# Mutational analysis of a minibinder against a PPM-type phosphatase

## The target and its site

The target is a PPM-type phosphatase domain-containing protein from Pirellulaceae, and the sequence used here may represent a single domain of it.

Target sequence: MTPRKLESGSFVRTAVGHFVGGDLAIVQPHNDYLFLALVDVLGHGPQAYSTALDLEEVILGWKDKFDILTLMKALHEHQKQGRGAVISLCTIETLSGDVRYVGIGNATCRTMGEHPHHLLTREGVVGHTLRTPSVERMTLDQHDILLLYSDGVSSHFEMEEPFQLFFDPLDQVTRRVVEQFGRDHDDASCIAVRYA

The starting design is an 82-residue minibinder: GVTYSPPLQVAPNQAVQLGIDRRGNVREAAVINLETGRVLEADPALFQDGEALPPDADDPDAVVIANRVGRDDVELTRLRVR

Folding the sequences together gives this model.
């Protein structure tokens, strides 16, 4: 079996009128899987920014990122006295394309390809209201693209040149998604992964 | 300590960079001329709750910052680094 590879990109934009924002995108390769986190801290400005940096430190320092359910519960405990955030965590196994997803809040996680799929994000706020989290699962087909984006991006956007998503570098793709479909008054962020 | 944000371009030749502590307080603020590299150390209080507005038509390279000073009142501060 020839190993497949995961290509990735991300882009984060601060809300218009603000100098810093509270959205955060993490893409971290591991030996057997790719780890993704999308964090959208409640509010705007410097306090949301500092909370995002605190959450980043916890996530990056976490040892077993494959266990996204345990990590989500740890982030919830971390934020019990904090501003709160909506958080999405995802792993994608490199060889199988198996996706595991836990999302709390209002981010959108969906795939594009021959059999498009939508991975459910549960309502809630990490640190305040955590619905009983469960792991959403699917398996990517070759050439599928997974998109994970914050609510600052229109939840039902359609790309005018959709086949470009399968060929263009994903840092360019995510920038275009945020710039064309991001709401000016919100922080906006997008992660993309291609199973090549 | 203090974490420094990426500089954000807010006018054609002006960017803002903030030093923010772990509580989210703005401790340092810099306005940077992107062409010359010159730096103005600005009052951090302007950036804690202030918002950037579009530049004035007759001074398009000045950073305009609005801070609320009353229910319907804002104070405008204009900064430019040459």
């Amino acid at each position: 079996m020839t190993p497949r590879k995961l290509e990735s990109g991300s882009f984060v934009r601060t809300a218009v009128g603000h100098f810093v924002g509270g959205d955060l995108a993490i893409v971290q390769p591991h030996n057997d899987y790719l780890f993704l986190a999308l964090v959208d801290v409640l509010g705007h400005g410097p306090q949301a920014y500092s909370t995002a940096l605190d959450l980043e430190e916890v996530i990056l320092g976490w040892k077993d990122k494959f266990d996204i359910l345990t990590l989500m519960k740890a982030l919830h405990e971390h934020q019990k006295q904090g501003r709160g955030a909506v958080i999405s965590l995802c792993t994608i196994e490199t060889l199988s394309g198996d996706v595991r997803y836990v999302g709390i809040g209002n981010a959108t996680c969906r795939t594009m390809g021959e059999h498009p799929h939508h991975l459910l994000t549960r309502e809630g706020v990490v640190g305040h209201t955590l619905r009983t989290p469960s792991v959403e699962r699917m398996t990517l087909d070759q050439h599928d693209i997974l998109l994970l984006y914050s609510d600052g991006v229109s939840s039902h956007f359609e790309m005018e040149e959709p086949f470009q998503l399968f060929f263009d570098p994903l840092d360019q793709v995510t920038r275009r998604v945020v710039e064309q479909f991001g709401r000016d008054h919100d922080d906006a962020s997008c992660i993309a992964v291609r199973y090549a | 300590g203090v974490t420094y944000s990426p500089p954000l371009q807010v006018a054609p030749n002006q960017a803002v960079q903030l030093g923010i502590d772990r509580r989210g307080n703005v401790r340092e603020a810099a306005v940077i001329n992107l062409e010359t590299g010159r730096v103005l150390e600005a009052d951090p209080a302007l950036f804690q709750d202030g918002e950037a507005l579009p530049p004035d038509a007759d001074d398009p390279d000045a950073v305009v910052i609005a801070n609320r000073v009353g229910r319907d009142d804002v104070e405008l501060t204009r900064l430019r680094v040459r």

The site has two parts. A target loop presents T14, G17, H18, F19 and V20, while a helical stretch presents P46, Q47, Y49, S50, L53 and the acidic pair D54 and E57. In the starting model, binder residues L8, V10, V16, L18, F47, A52 and I65 gather around target F19. Binder I20 spans the loop and the helix, and binder T3, R22, G24 and V26 meet the helix.

All structures and changes in binding described here are predictions, and none comes from an experiment. Each design carries one new mutation and is compared with the parent sequence, meaning the best sequence found up to that point.

## Contacts along the target loop and helix

The binder mutation E51R scores about level with the parent sequence, which is retained. The original glutamate, in a binder loop, rests against target H18. Arginine keeps that contact and adds hydrogen bonds to H18 and to the backbone of target G17. These bring no evident gain, perhaps because they only replace bonds to water while restraining a flexible side chain.

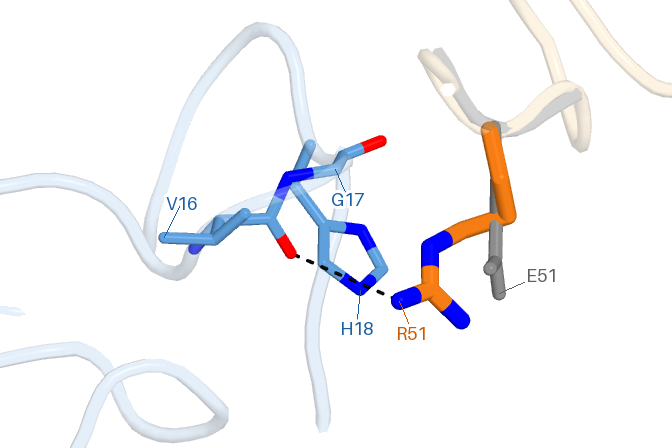
E51R beside target V16, G17 and H18, with the old side chain in gray, the new one in orange and target residues in blue. Only one of the repeated predictions is pictured each time, with dashes for its possible hydrogen bonds; the text goes by what most predictions agree on, which may be fewer bonds.

With R22M, the design scores below the parent sequence. From its binder loop, R22 forms salt bridges with target D54 and E57, whereas the uncharged methionine only grazes target S50. Losing a positive charge opposite this acidic patch is a plausible cause.

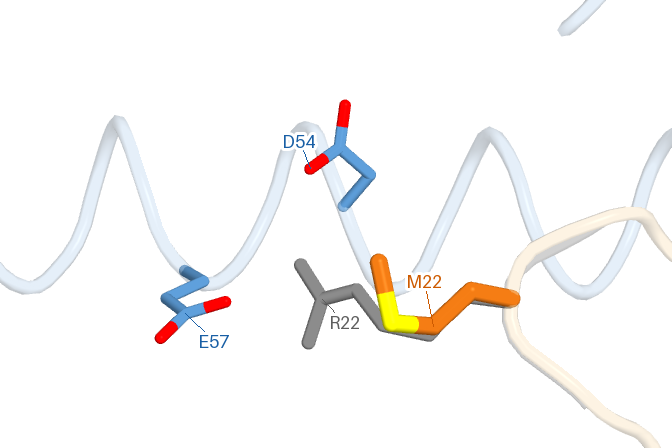
R22M shown with target D54 and E57.

L8R leaves the score essentially unchanged and is not carried forward. Leucine, on the binder's first strand, lies against target F19. Arginine still meets that ring, reaches target T14, and hydrogen bonds to the target backbone at T14, A15 and H18. Its hydrocarbon stem may stand in for leucine, although the added polar contacts yield no predicted advantage.

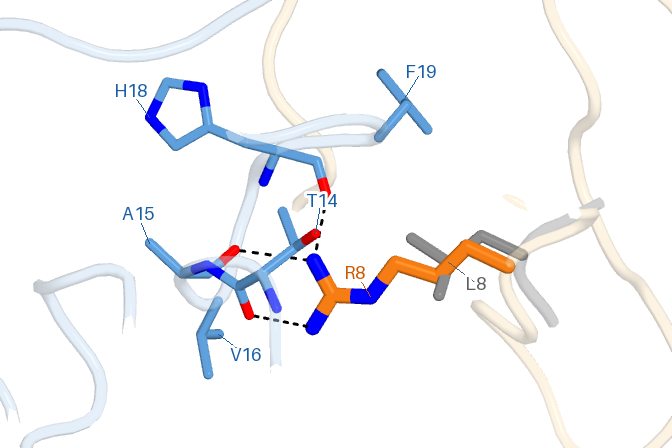
L8R shown with target T14, A15, H18 and F19.

The G24M design scores far below the parent sequence. The backbone of this binder loop glycine hydrogen bonds to target S50, and with methionine in its place the binder can no longer be positioned reliably. Glycine probably allows a close approach to the helix, or a backbone turn, that a large side chain prevents.

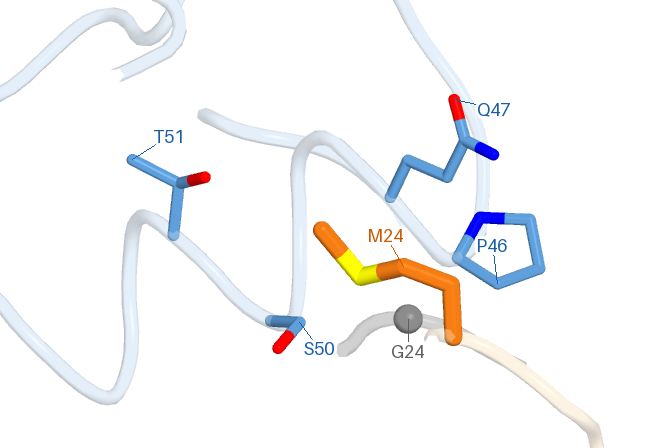
G24M shown with target P46, Q47, S50 and T51.

## Around target F19, V20 and Y49

S5T scores below the parent sequence. Serine, in a loop near the binder's N terminus, makes only glancing contact with target V20 and Y49, while threonine settles against both. The closer fit is no benefit, which suggests that the extra methyl group crowds the site or shifts the loop.

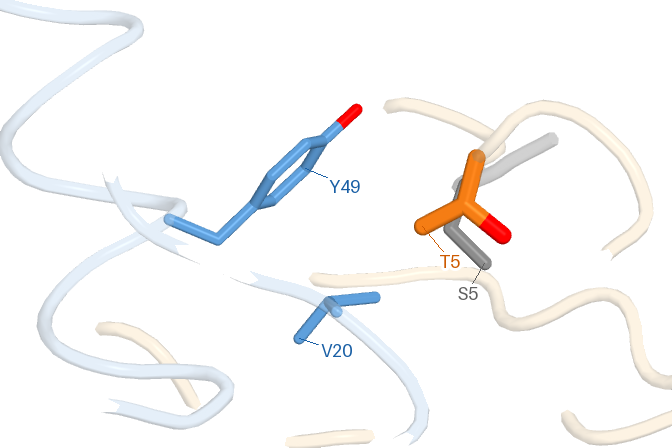
S5T shown with target V20 and Y49.

At the same position, S5D gives a score below that of the parent sequence. Aspartate turns serine's light touch into firmer contact with target V20 and Y49 and adds a hydrogen bond to the tyrosine. The cost of partly burying a carboxylate beside these largely nonpolar side chains may outweigh that bond.

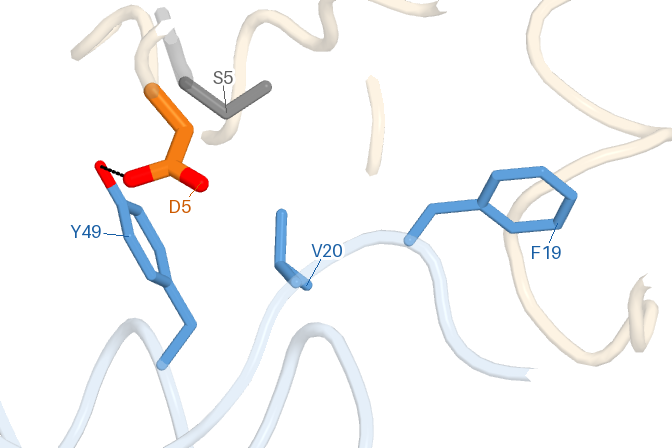
S5D shown with target F19, V20 and Y49.

G50F falls far below the parent sequence. The glycine lies in a binder loop that skims target G17 and F19, and the mutant yields no dependable model of the complex. Although an aromatic ring could in principle pair with F19, there may be no room for one here, or the loop may need glycine's conformational freedom.

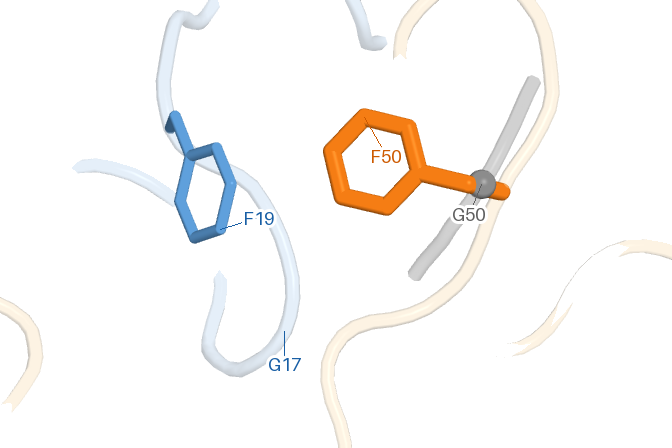
G50F shown with target G17 and F19.

On the binder's second strand, V16L scores below the parent sequence. Both valine and leucine sit against target F19, so the contacts do not explain the difference. Valine's smaller size and its preference for strands are possible reasons.

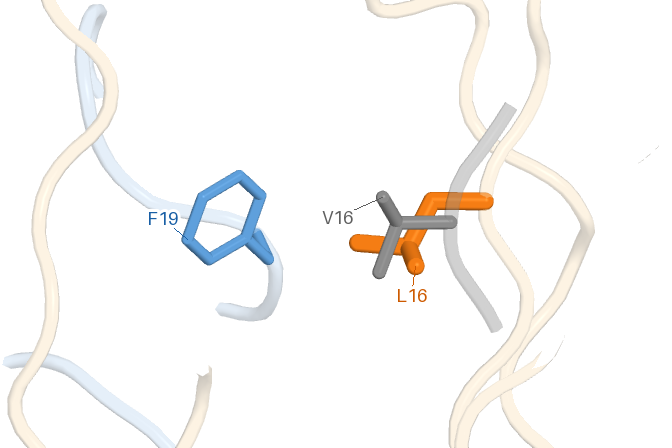
V16L shown with target F19.

## The helix face and its margin

R23H scores on a par with the parent sequence and is not adopted. At this binder loop position, arginine and histidine alike only brush target Q47 and S50. The neighbouring binder residue R22, however, loses its salt bridges to target D54 and E57 in this model. That tempers the reading of R22M: a positive charge near the acidic patch may matter more than the exact pairing.

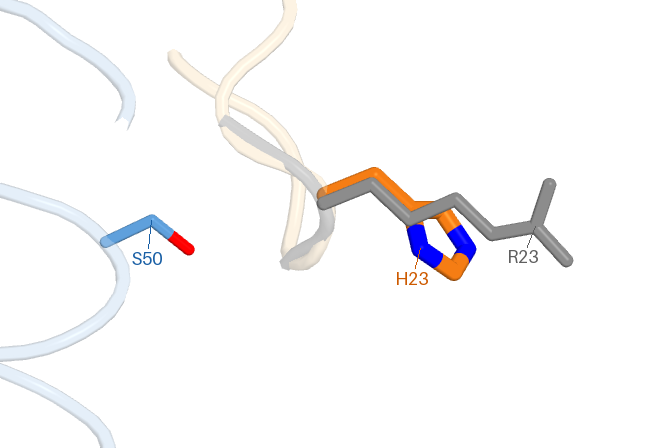
R23H shown with target S50.

Y4W makes no appreciable difference to the score, so tyrosine stays. Either ring, projecting from the binder's N-terminal loop, has only marginal contact with target Y49. The larger aromatic surface apparently finds nothing more to cover.

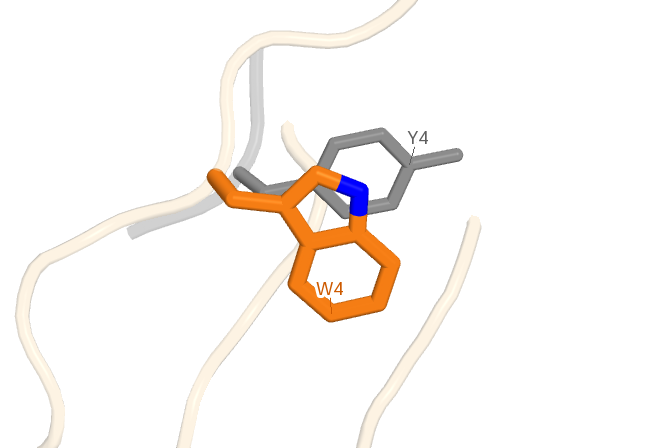
Y4W on the binder, with no target residue near enough to be drawn.

The S5I design scores far below the parent sequence. Isoleucine presses against target V20 and Y49, which serine scarcely reaches. Polar, charged and hydrophobic replacements have thus all increased contact and lowered the score. Each is larger than serine, so limited room is the simplest inference, and it agrees with the heavy penalty for bulky, branched isoleucine.

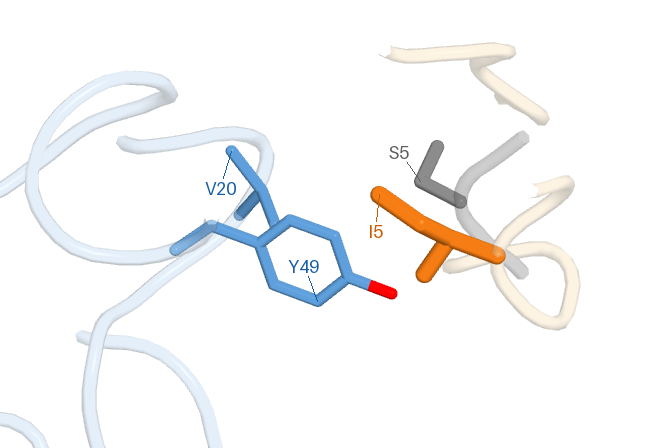
S5I shown with target V20 and Y49.

## The target loop from G17 to V20

A52S scores above the parent sequence and is carried forward in the new parent. In this binder loop, both alanine and serine make a backbone-to-backbone hydrogen bond with target G17 and lie against G17 and F19. The contacts therefore do not account for the gain. A small hydroxyl group might steady the loop or suit a partly exposed position while preserving the backbone pairing.

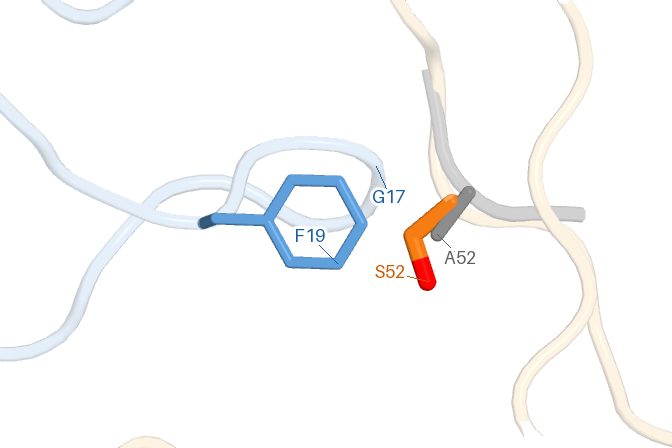
A52S shown with target G17 and F19.

Introduced into the parent sequence that now contains S52, L18F scores far below it. In that parent's model, this second-strand leucine is only lightly in contact with target F19 and V20. With phenylalanine, no trustworthy placement of the binder emerges. A light contact need not mean spare room, and the rigid ring may obstruct the pocket for F19 or disturb the binder's own packing.

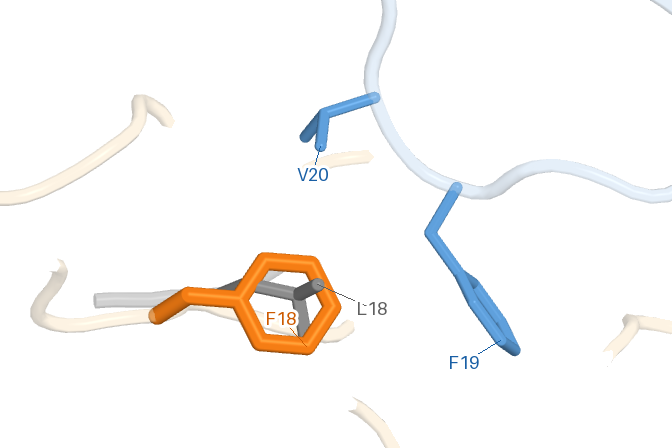
L18F shown with target F19 and V20.

## The periphery and the F19 pocket

Y4R lifts the score above that of the parent sequence, and the parent now carries Y4R+A52S. Like tyrosine, arginine has only a slight contact with target Y49, so no new interaction explains the result. Because tryptophan made no difference here, charge seems a likelier factor than size, possibly through longer-range attraction to acidic residues on the target.

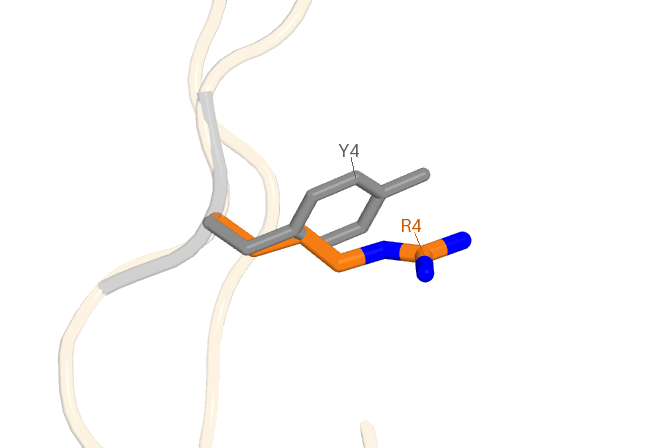
Y4R on the binder, with no target residue close enough to appear.

The I65V design scores much the same as the parent sequence, which keeps its isoleucine. From the binder's fifth strand, either residue contacts target F19. This side of the pocket appears to tolerate a slightly shorter branched side chain.

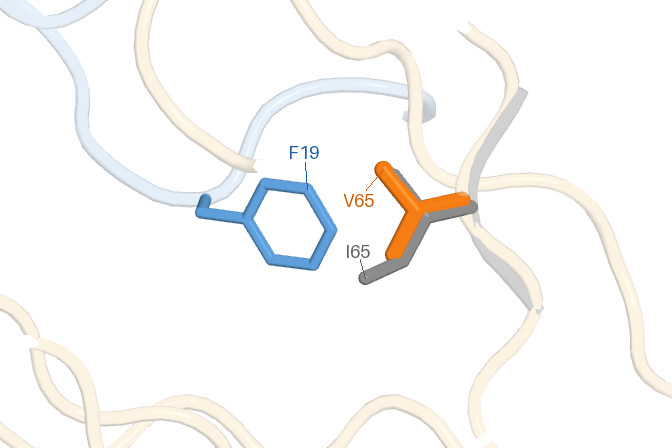
I65V shown with target F19.

For R23D, the score drops below that of the parent sequence. Aspartate keeps the faint contacts that arginine makes with target Q47 and S50, leaving no direct explanation. Since histidine is tolerated here, the penalty may come from placing a negative charge near a helix that bears target D54 and E57.

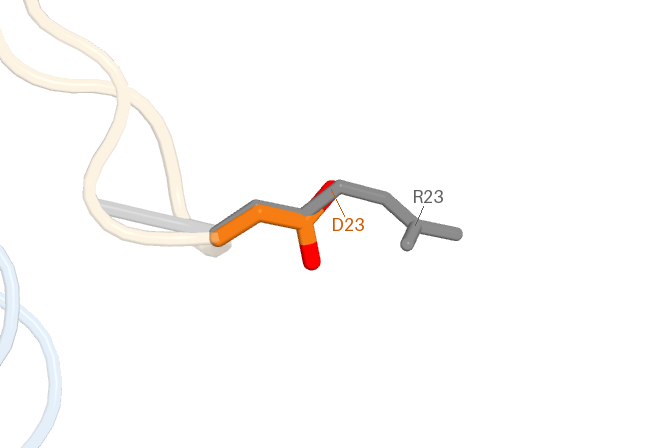
R23D on the binder, with no target residue within drawing range.

E35A scores about even with the parent sequence and is not kept. Neither glutamate nor alanine makes a persistent contact with the target from this binder loop. Removing a negative charge here has no clear effect, which suggests that any benefit from a more positive binder depends on where the charge sits.

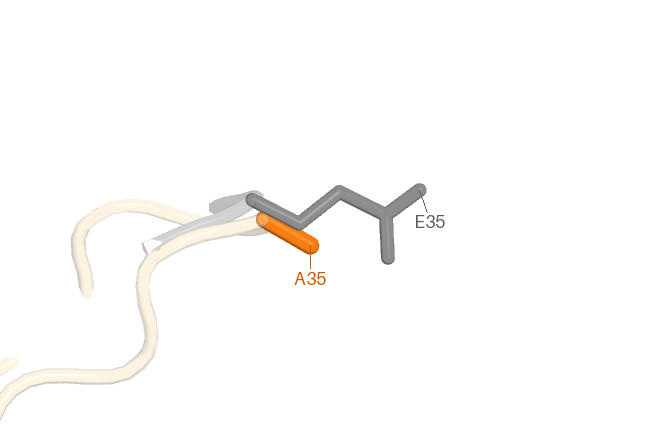
E35A on the binder, with no target residue near enough to be shown.

L8M scores below the parent sequence. Both leucine and methionine reach from the first strand to target T14 and F19, but the mutant loses contacts elsewhere, between binder E51 and target G17 and between binder I65 and target F19. Methionine may alter how the target loop is seated. Length or flexibility alone is an unlikely cause, since arginine was tolerated at this position in the earlier parent.

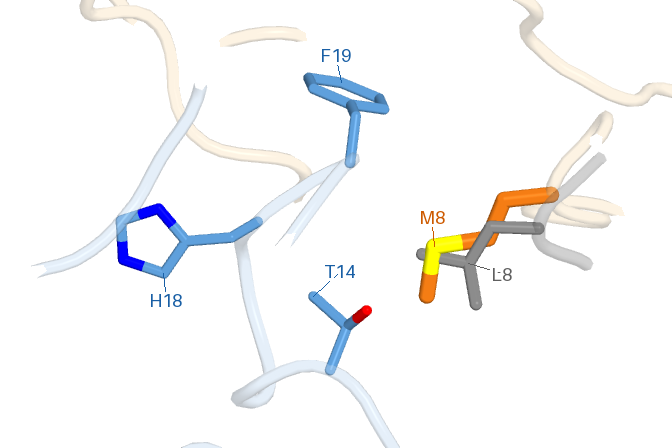
L8M shown with target T14, H18 and F19.

## The interface as a whole

The best design is Y4R+A52S, which scores far above the starting design and has a confidently predicted interface.

Its sequence is: GVTRSPPLQVAPNQAVQLGIDRRGNVREAAVINLETGRVLEADPALFQDGESLPPDADDPDAVVIANRVGRDDVELTRLRVR

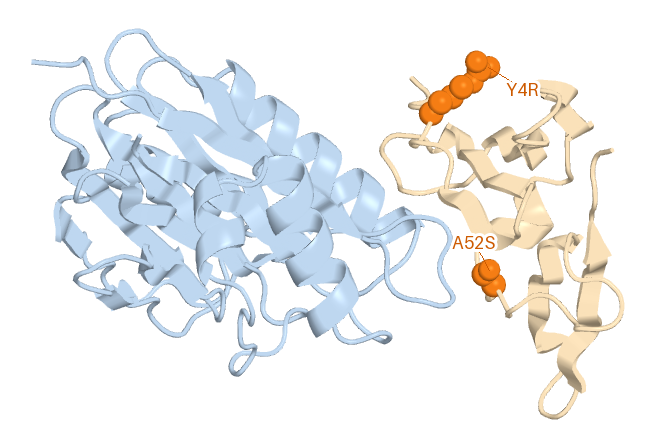
The whole final complex, with the target in pale blue, the binder in pale orange and the side chains changed by Y4R+A52S as orange spheres.

The predictions favor a binder that encloses target F19 in a hydrophobic pocket, built here from L8, V10, V16, L18, F47 and I65. The fit appears close: valine is preferred to leucine at position 16, leucine to phenylalanine at 18, and leucine to methionine at 8, although arginine at 8 and valine at 65 are tolerated. Toward the helix, binder I20 covers target V20, P46 and Y49, binder V26 meets target P46, and binder T3 meets target L53. The roles of these binder residues, like those of V10 and F47, rest on modelled contacts alone because none was mutated.

Around this core, the predictions favor small residues where binder loops approach the target: glycine at 24 and 50, serine at 5, and serine at 52, whose backbone pairs with target G17. They also favor arginine at binder position 22, opposite target D54 and E57, and at position 4 on the margin. The changes to avoid are an acidic residue at binder position 23, loss of the charge at 22, and above all added bulk at 5, 18, 24 or 50, even where a larger side chain seems to offer more contact.